# Fitting a nanobody to a CENP-V/GFA domain protein

How can a binder cover greasy aromatic rings while satisfying the acids and bases around them? That is the problem posed by this site on a CENP-V/GFA domain-containing protein from Actinomycetes. Every structure and binding effect described here is computed, not measured.

Target: MSTSGTELRSGGCLCGKIKFTVVGEPDYPHTCSCPHCQKLSGGPMMSWVSFPLVGLVWTGASGTPSWYYTFEGETKRGFCPSCGSQLCALDDGGDTIAITLSALDEATDLIPVNQSFRGDAVTWLPQVSDTRHSVVG

Starting nanobody: QVQLQESGGGLVQAGGSLRLSCAASGSISSIYELTWYRQAPGKQREWVATMNYLGKPEYASSVEGRFTLSRDNAKNTVYLQMNSLKPEDTAVYYCNLDTPLRGYWGQGTQVTVSS

Predicted starting complex, target first:
């Protein structure tokens, strides 16, 4: 189904008030065990995949998410203020948006290719191997 | 956005030293990991060393005691000091910077250690 990066994908928060669609090539599905991801999720990691920002449309009744800067003037995390769902993250001035894998309605084809900050992960978390085949950035 | 530029590679005699640099430009996250990998012709990419965001280095057993990571936050640069070089250290060395959201790679710098 998603053999090209031109397919539309949809997603949203738990309560349904924030919804979105993305179009474009998914890039760098991965897990992250950094302290911010652990604190914001309440779990041992978060999972991410990036899409072109230009293809993002907010479609829900409540419009865009609320934003919290984890690094002021640099990186912000988007969440639903009604239900708390962590949905996305955005670098100021960047041209991509990172979406949590769990915010997507369909993400079974987006297999994590790395675990960033694996040294911060709790010891009971099974590790994700680094299987990246090309240089990104 | 972050761009990485490796430098400091070259040709050196066995037993010699080189210092590789990985300079980051753009907005650098306060939380990042910087990893050096290397790849010799016909071989798989090999982990060399990682500097975590707290400044704690870890090293592959093949380089521990010979290679040292350090960083200069004012210059947004991480260094790999390579001492007691061996022909087996010959490879293209790549730096990789991971943030919670993204991974960035440099283009690589060649290190050649002659016997």
């Amino acid at each position: 189904m998603s053999t090209s990066g031109t397919e539309l994908r949809s997603g949203g928060c738990l309560c349904g008030k924030i919804k979105f669609t993305v179009v474009g090539e998914p890039d760098y599905p991965h897990t992250c065990s950094c302290p911010h991801c652990q604190k914001l999720s309440g779990g041992p990691m978060m999972s991410w995949v990036s899409f072109p920002l230009v293809g993002l449309v907010w479609t829900g009744a409540s419009g865009t998410p609320s934003w919290y800067y984890t690094f002021e003037g640099e990186t912000k995390r988007g969440f639903c203020p009604s239900c708390g769902s962590q949905l996305c993250a955005l670098d100021d001035g960047g041209d991509t948006i990172a979406i949590t894998l769990s915010a997507l309605d369909e993400a079974t084809d987006l297999i994590p290719v790395n675990q960033s900050f694996r040294g911060d992960a709790v010891t009971w978390l099974p590790q994700v191997s680094d299987t990246r085949h090309s240089v990104v950035g | 956005q972050v761009q990485l530029q490796e430098s400091g590679g070259g040709l050196v005699q066995a037993g010699g030293s080189l210092r590789l640099s990985c300079a980051a430009s753009g907005s650098i996250s306060s939380i990042y990991e910087l990893t050096w990998y290397r790849q010799a012709p016909g071989k798989q990419r090999e982990w060399v060393a990682t500097m975590n965001y707290l400044g704690k280095p870890e090293y592959a057993s093949s380089v521990e005691g010979r290679f040292t990571l350090s960083r200069d936050n004012a210059k947004n640069t991480v260094y790999l000091q390579m001492n007691s070089l061996k022909p087996e250290d010959t490879a293209v060395y790549y730096c990789n910077l991971d943030t919670p959201l993204r991974g960035y790679w440099g283009q690589g710098t060649q290190v050649t250690v002659s016997s």

Numbering runs sequentially along each chain, without an antibody scheme. Mutated residues always belong to the binder, and the residues they touch to the target. Each candidate is built on and compared with the best design so far, and its mutations are kept only where stated.

## 1. G103I

Gly103, in the CDR3 loop, grazes target Tyr28 and Arg132. With isoleucine here, would the binder hold on more firmly?

Prediction: No, far less firmly. No reliable bound structure emerges, so it is only a guess that isoleucine is too bulky.

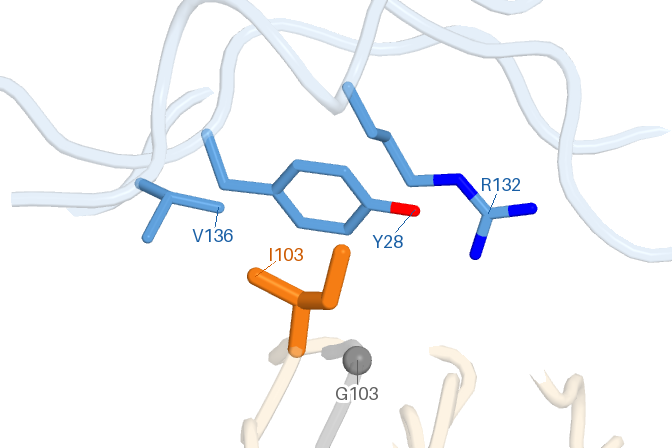
G103I near target Tyr28 and Arg132, with the old side chain gray, the new orange and target residues blue. Dashes in these pictures mark polar contacts in a single prediction; the text goes by what most predictions agree on, which may be fewer bonds.

## 2. D98I, L101F

In CDR3, Asp98 hydrogen-bonds to target Tyr28 and Asn114 and salt-bridges to Arg132, while Leu101 rests against Trp48, Ala89 and Ala98. Which way do these mutations shift affinity?

Prediction: Downward; affinity likely drops. Phe101 keeps leucine's partners and adds target Thr75 and Arg77, but Ile98 loses the polar bonds, probably the costlier change.

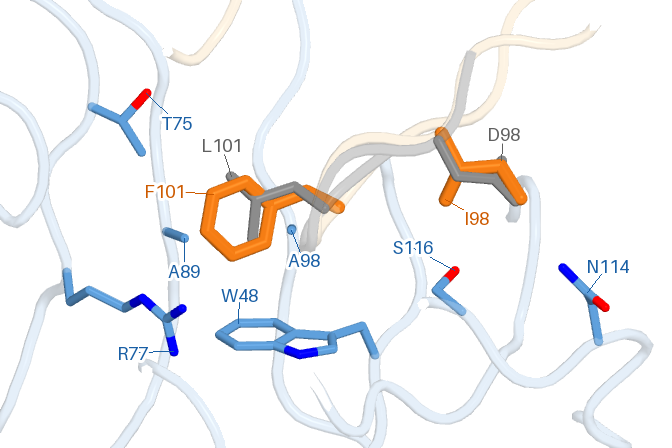
D98I and L101F near target Trp48, Arg77 and Asn114.

## 3. Y53N, D98Y, T99V, R102H

Tyr53 in CDR2 lies against target Pro35 and Phe117, Asp98 holds its polar network, Thr99 skims Ser116 and Phe117, and Arg102 hydrogen-bonds to Thr96. Is binding better after these mutations?

Prediction: No, it is expected to be much worse. No dependable complex is found; losing the acid at 98 may contribute.

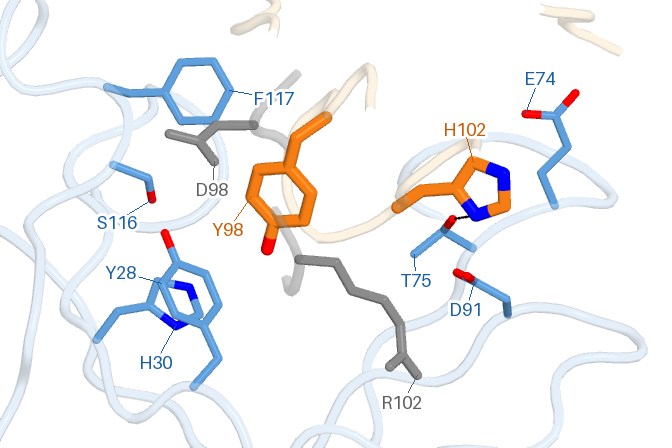
D98Y and R102H with target Tyr28, Asp91 and Phe117.

## 4. S30R

Ser30 in CDR1 leans on target Phe71. Does arginine do anything to binding?

Prediction: Yes, it strengthens modelled binding, and S30R is kept. Arg30 retains the Phe71 contact and gains a salt bridge and a backbone hydrogen bond to target Glu74, which binder Ser29 now also bonds. Pairing with this acid probably explains the gain.

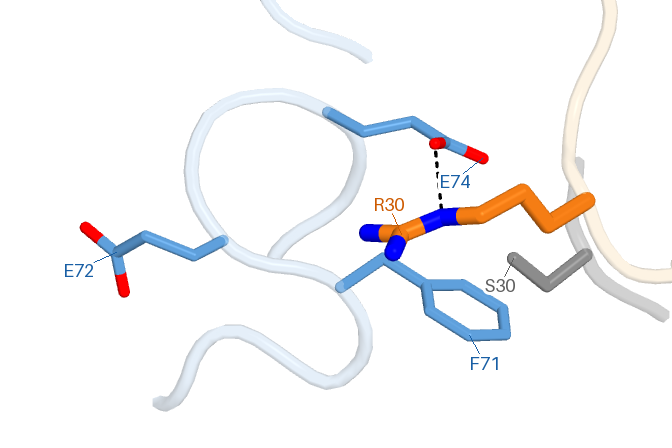
S30R near target Phe71, Glu72 and Glu74.

## 5. I28P, I31T, L101D, R102Y

Ile28 brushes target Glu74, and Ile31 covers Cys34, Phe71 and Phe117. Leu101 sits against Trp48, while Arg102 bonds to Asp95 and Thr96. Is this candidate a downgrade?

Prediction: Yes, a large one. The binder shifts, and its Arg30 loses the Glu74 bonds. Asp101 pairs with target Arg77 but leaves Trp48, and Thr31 makes only faint contact. New polar bonds apparently cannot repay these losses.

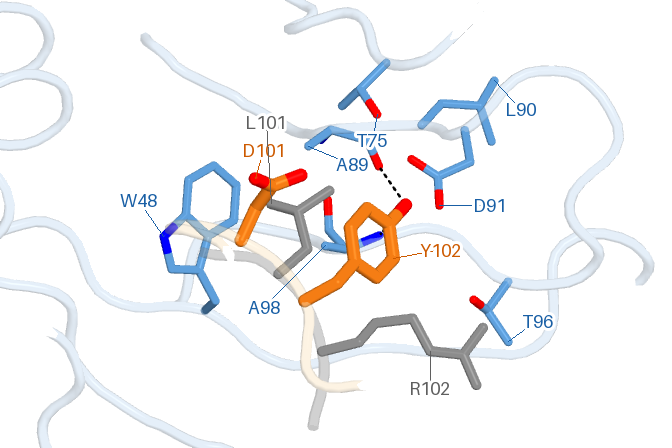
L101D and R102Y near target Trp48, Ala89 and Asp91.

## 6. Y32F, E33D

Tyr32 grazes target Phe117, while Glu33 lies against that residue and hydrogen-bonds to its backbone. Would this pair of mutations give a firmer hold?

Prediction: No, the computed hold is far weaker. Phe32 remains peripheral, and Asp33 touches Phe117 without the hydrogen bond. Aspartate, one carbon shorter, probably cannot reach.

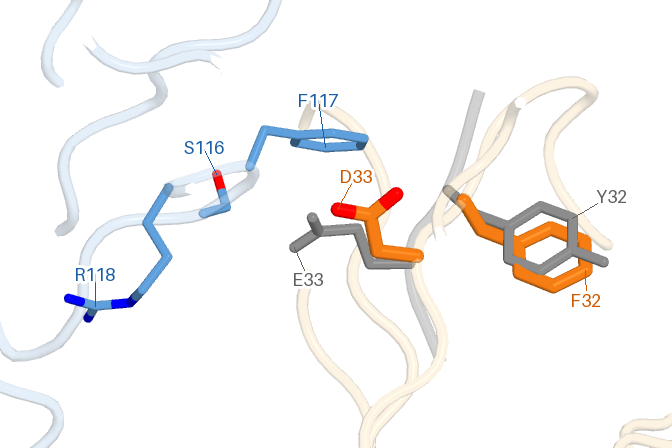
Y32F and E33D near target Ser116, Phe117 and Arg118.

## 7. D98T

Asp98 bonds to target Tyr28, Asn114 and Arg132. In which direction does threonine move affinity?

Prediction: Downward; affinity likely falls. Thr98 makes none of those bonds, and binder Trp105 loses contact with Arg132. A short, neutral side chain seems a poor substitute for a carboxylate facing arginine.

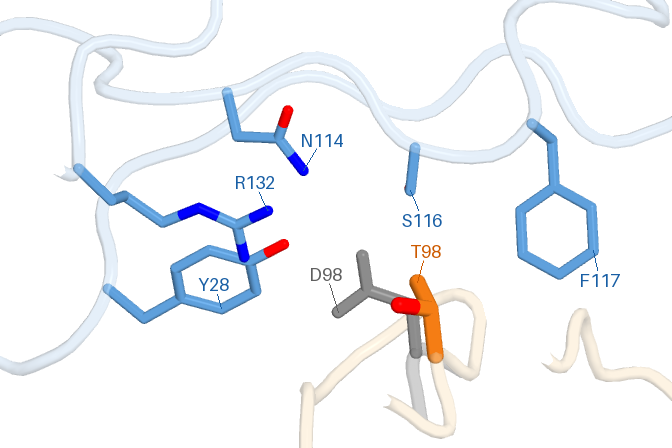
D98T near target Tyr28, Asn114 and Arg132.

## 8. I31E

Ile31 nestles among target Cys34, Phe71 and Phe117. Is binding better with glutamate, or not?

Prediction: Not better; modelled binding is worse. Glu31 hydrogen-bonds to target His36 and still meets Phe71, but gives up Cys34 and Phe117. This largely nonpolar patch seems to prefer a hydrocarbon side chain.

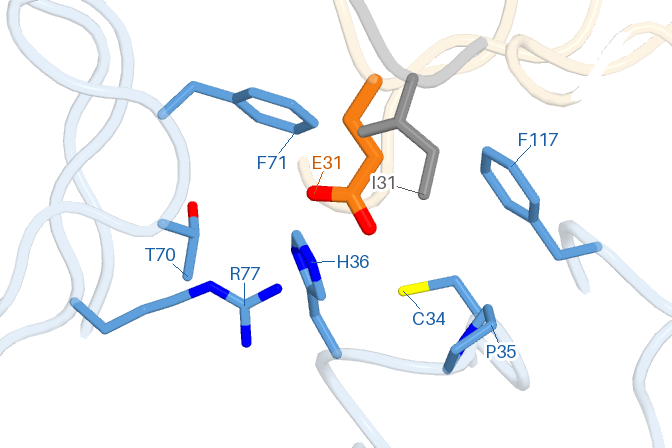
I31E near target His36, Phe71 and Phe117.

## 9. I28K, E33L, N96E, T99L

Glu33 bonds to the backbone of target Phe117. Ile28 lightly touches Glu74, Asn96 brushes Arg132, and Thr99 skims His30, Ser116 and Phe117. Do these mutations affect binding at all?

Prediction: Yes, they are expected to weaken it greatly. No trustworthy bound arrangement appears. Leucine cannot make Glu33's hydrogen bond, but no single mutation can be blamed.

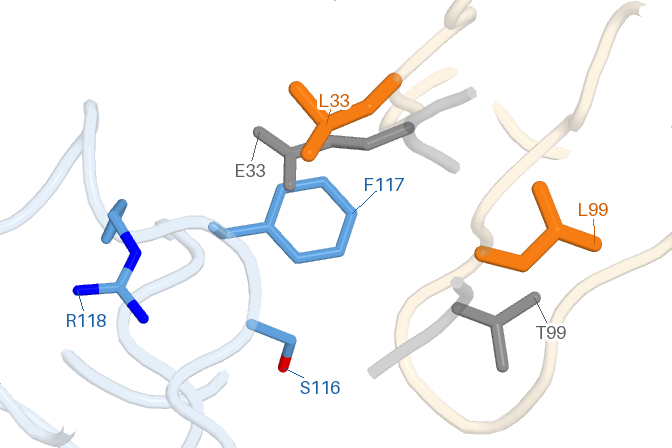
E33L and T99L with target Ser116, Phe117 and Arg118.

## 10. I31L, G103S

Ile31 contacts target Cys34, Phe71 and Phe117, while Gly103 just reaches Tyr28. Should this candidate count as a downgrade?

Prediction: No, an upgrade, and both mutations carry forward. Leu31 adds target His36 to its partners. Ser103 settles against Tyr28 and hydrogen-bonds to Arg132, although binder Asp98 loses its Tyr28 bond. Either mutation could supply the gain.

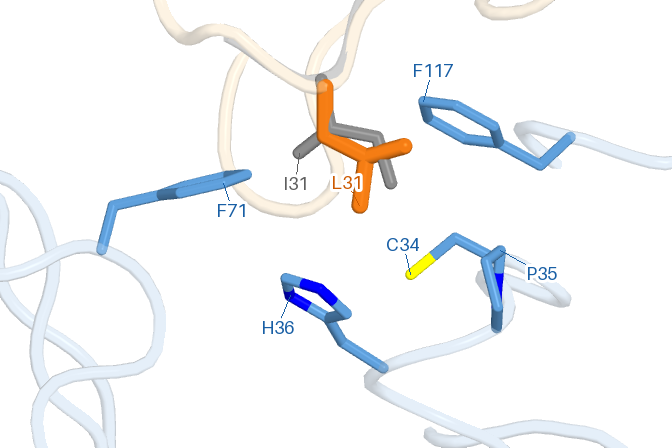
I31L near target Cys34, His36, Phe71 and Phe117.

## 11. S29T, L31I, Y32S, L101A

Ser29 grazes target Phe71 and Glu74, Tyr32 brushes Phe117, Leu31 covers both rings, and Leu101 meets Trp48, Ala89 and Ala98. Would the mutated binder grip more firmly?

Prediction: No, its predicted grip is weaker. Ile31 stays well packed and positions 29 and 32 remain marginal, but Ala101 keeps only Trp48. Lost nonpolar contact there is a plausible cause.

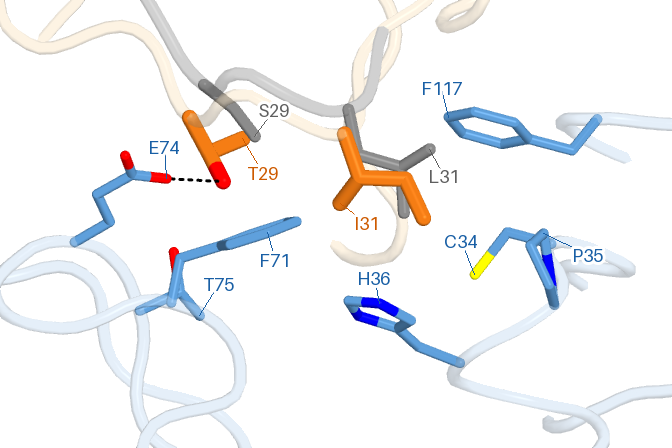
S29T and L31I near target Phe71, Glu74 and Phe117.

## 12. I28L, D98E, L101F, S103V

Ile28 has no steady partner. Asp98 bonds to target Asn114 and Arg132, Leu101 occupies the Trp48 patch, and Ser103 engages Tyr28 and Arg132. Which way does affinity move?

Prediction: Neither way; affinity is likely about unchanged. Glu98 adds a hydrogen bond to Tyr28 and Phe101 reaches target Thr75 and Arg77, while Val103 loses the Arg132 bond. Gains and losses may cancel.

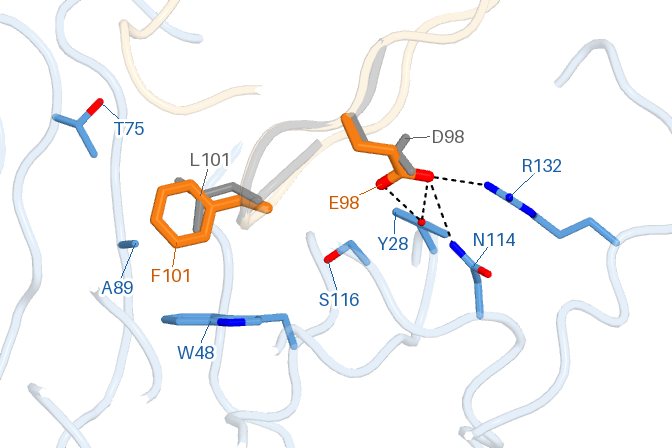
D98E and L101F near target Tyr28, Trp48 and Arg132.

## 13. R30I, E33W

Arg30 salt-bridges to target Glu74, and Glu33 bonds to the Phe117 backbone. Is binding better after both are replaced?

Prediction: No, computed binding is far worse, with no convincing placement of the binder. Removing both polar anchors is the likely reason.

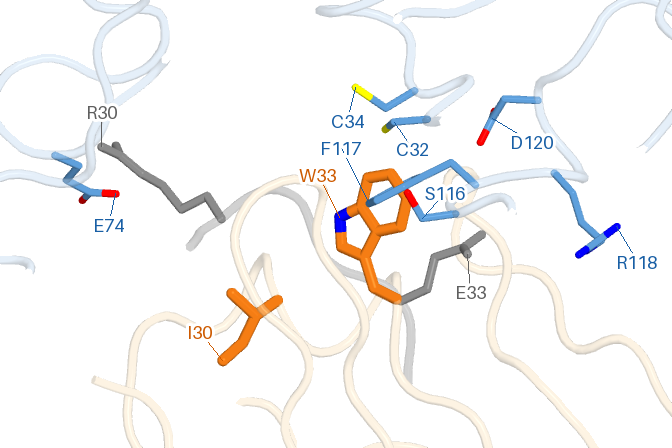
R30I and E33W, overlaid on the earlier design's pose, with target Glu74, Phe117 and Asp120.

## 14. L101M

Leu101 fits against target Trp48, Ala89 and Ala98. Does methionine make any difference?

Prediction: Yes, it weakens predicted binding. Met101 leaves Trp48 and picks up target Ser50, Leu90, Asp91 and Thr96. The binder shifts, pulling its Leu31 off Cys34, His36 and Phe71. A longer, unbranched side chain may seat the loop differently, at CDR1's expense.

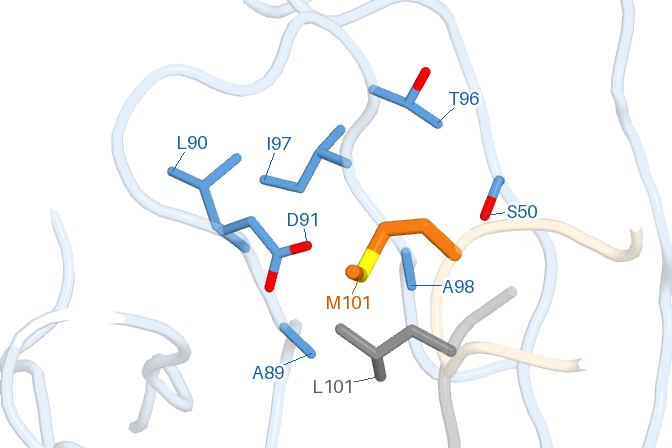
L101M near target Ser50, Ala89 and Asp91.

## 15. E33R

Glu33 bonds to the backbone of target Phe117 and lies near Asp120, another acid. Is arginine a downgrade?

Prediction: Yes, a severe one. Arg33 still touches Phe117, but loses the hydrogen bond and gains no salt bridge to Asp120. Accepting that backbone bond apparently matters more than relieving charge repulsion.

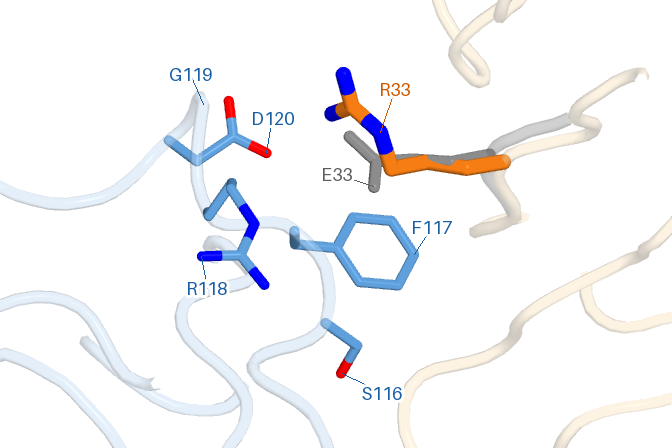
E33R near target Phe117, Arg118 and Asp120.

## 16. S29P, K56R, D98E, T99S

Asp98 bonds to target Asn114 and Arg132. Ser29 skims Phe71 and Glu74, Thr99 brushes Ser116 and Phe117, and Lys56 has no lasting contact. Would these mutations tighten the hold?

Prediction: Yes, the modelled hold is firmer, and all four are kept. Glu98 retains the Arg132 salt bridge, trades the Asn114 bond for one to Tyr28, and lies against Tyr28 and Ser116. Binder Arg30 gains a bond to the backbone of target Glu72. Glutamate's reach may help, as may proline stiffening CDR1, but neither is tested alone.

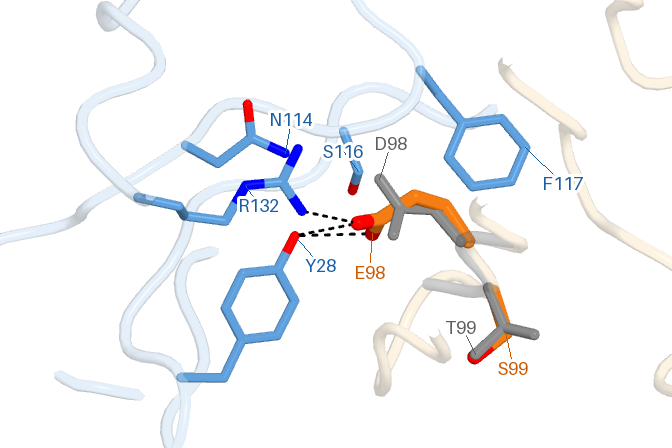
D98E and T99S near target Tyr28, Ser116 and Arg132.

## 17. Y32F

Tyr32 makes only glancing contact with target Phe117. Where does removing its hydroxyl send affinity?

Prediction: In neither direction; affinity likely stays about level, and Tyr32 remains. Phe32 is equally peripheral, which suggests that E33D caused the loss in candidate 6.

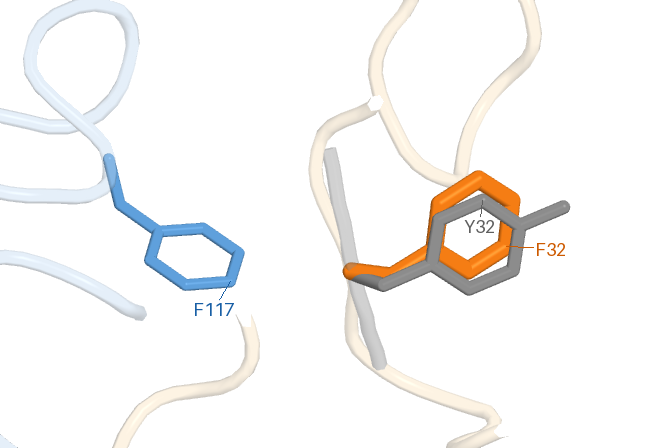
Y32F near target Phe117.

## What does this target want from a binder?

Candidate 16 is the best design overall. It carries S29P, S30R, I31L, K56R, D98E, T99S and G103S, and is predicted to bind far better than the starting nanobody.

Final sequence: QVQLQESGGGLVQAGGSLRLSCAASGSIPRLYELTWYRQAPGKQREWVATMNYLGRPEYASSVEGRFTLSRDNAKNTVYLQMNSLKPEDTAVYYCNLESPLRSYWGQGTQVTVSS

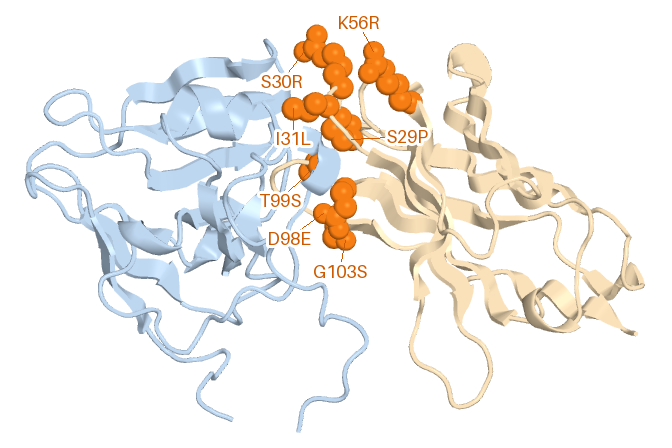
The final complex, with the target pale blue, the binder pale orange and side chains that differ from the start as orange spheres.

The predictions favor well-placed polar anchors on the binder: arginine at 30 for target Glu74, glutamate at 33 for the Phe117 backbone, and an acid at 98 for Arg132 and Tyr28. They also favor nonpolar packing, with leucine at 31 against target Phe71 and Phe117, and leucine at 101 against Trp48, where phenylalanine may be tolerated. Serine suits position 103. Binder Tyr37, Tyr53, Pro100 and Arg102 also support the modelled interface, though none is varied alone.

The same predictions argue against shortening or replacing Glu33, removing the charge at 98, putting acids on the nonpolar patches, using methionine or probably alanine at 101, and placing isoleucine at 103.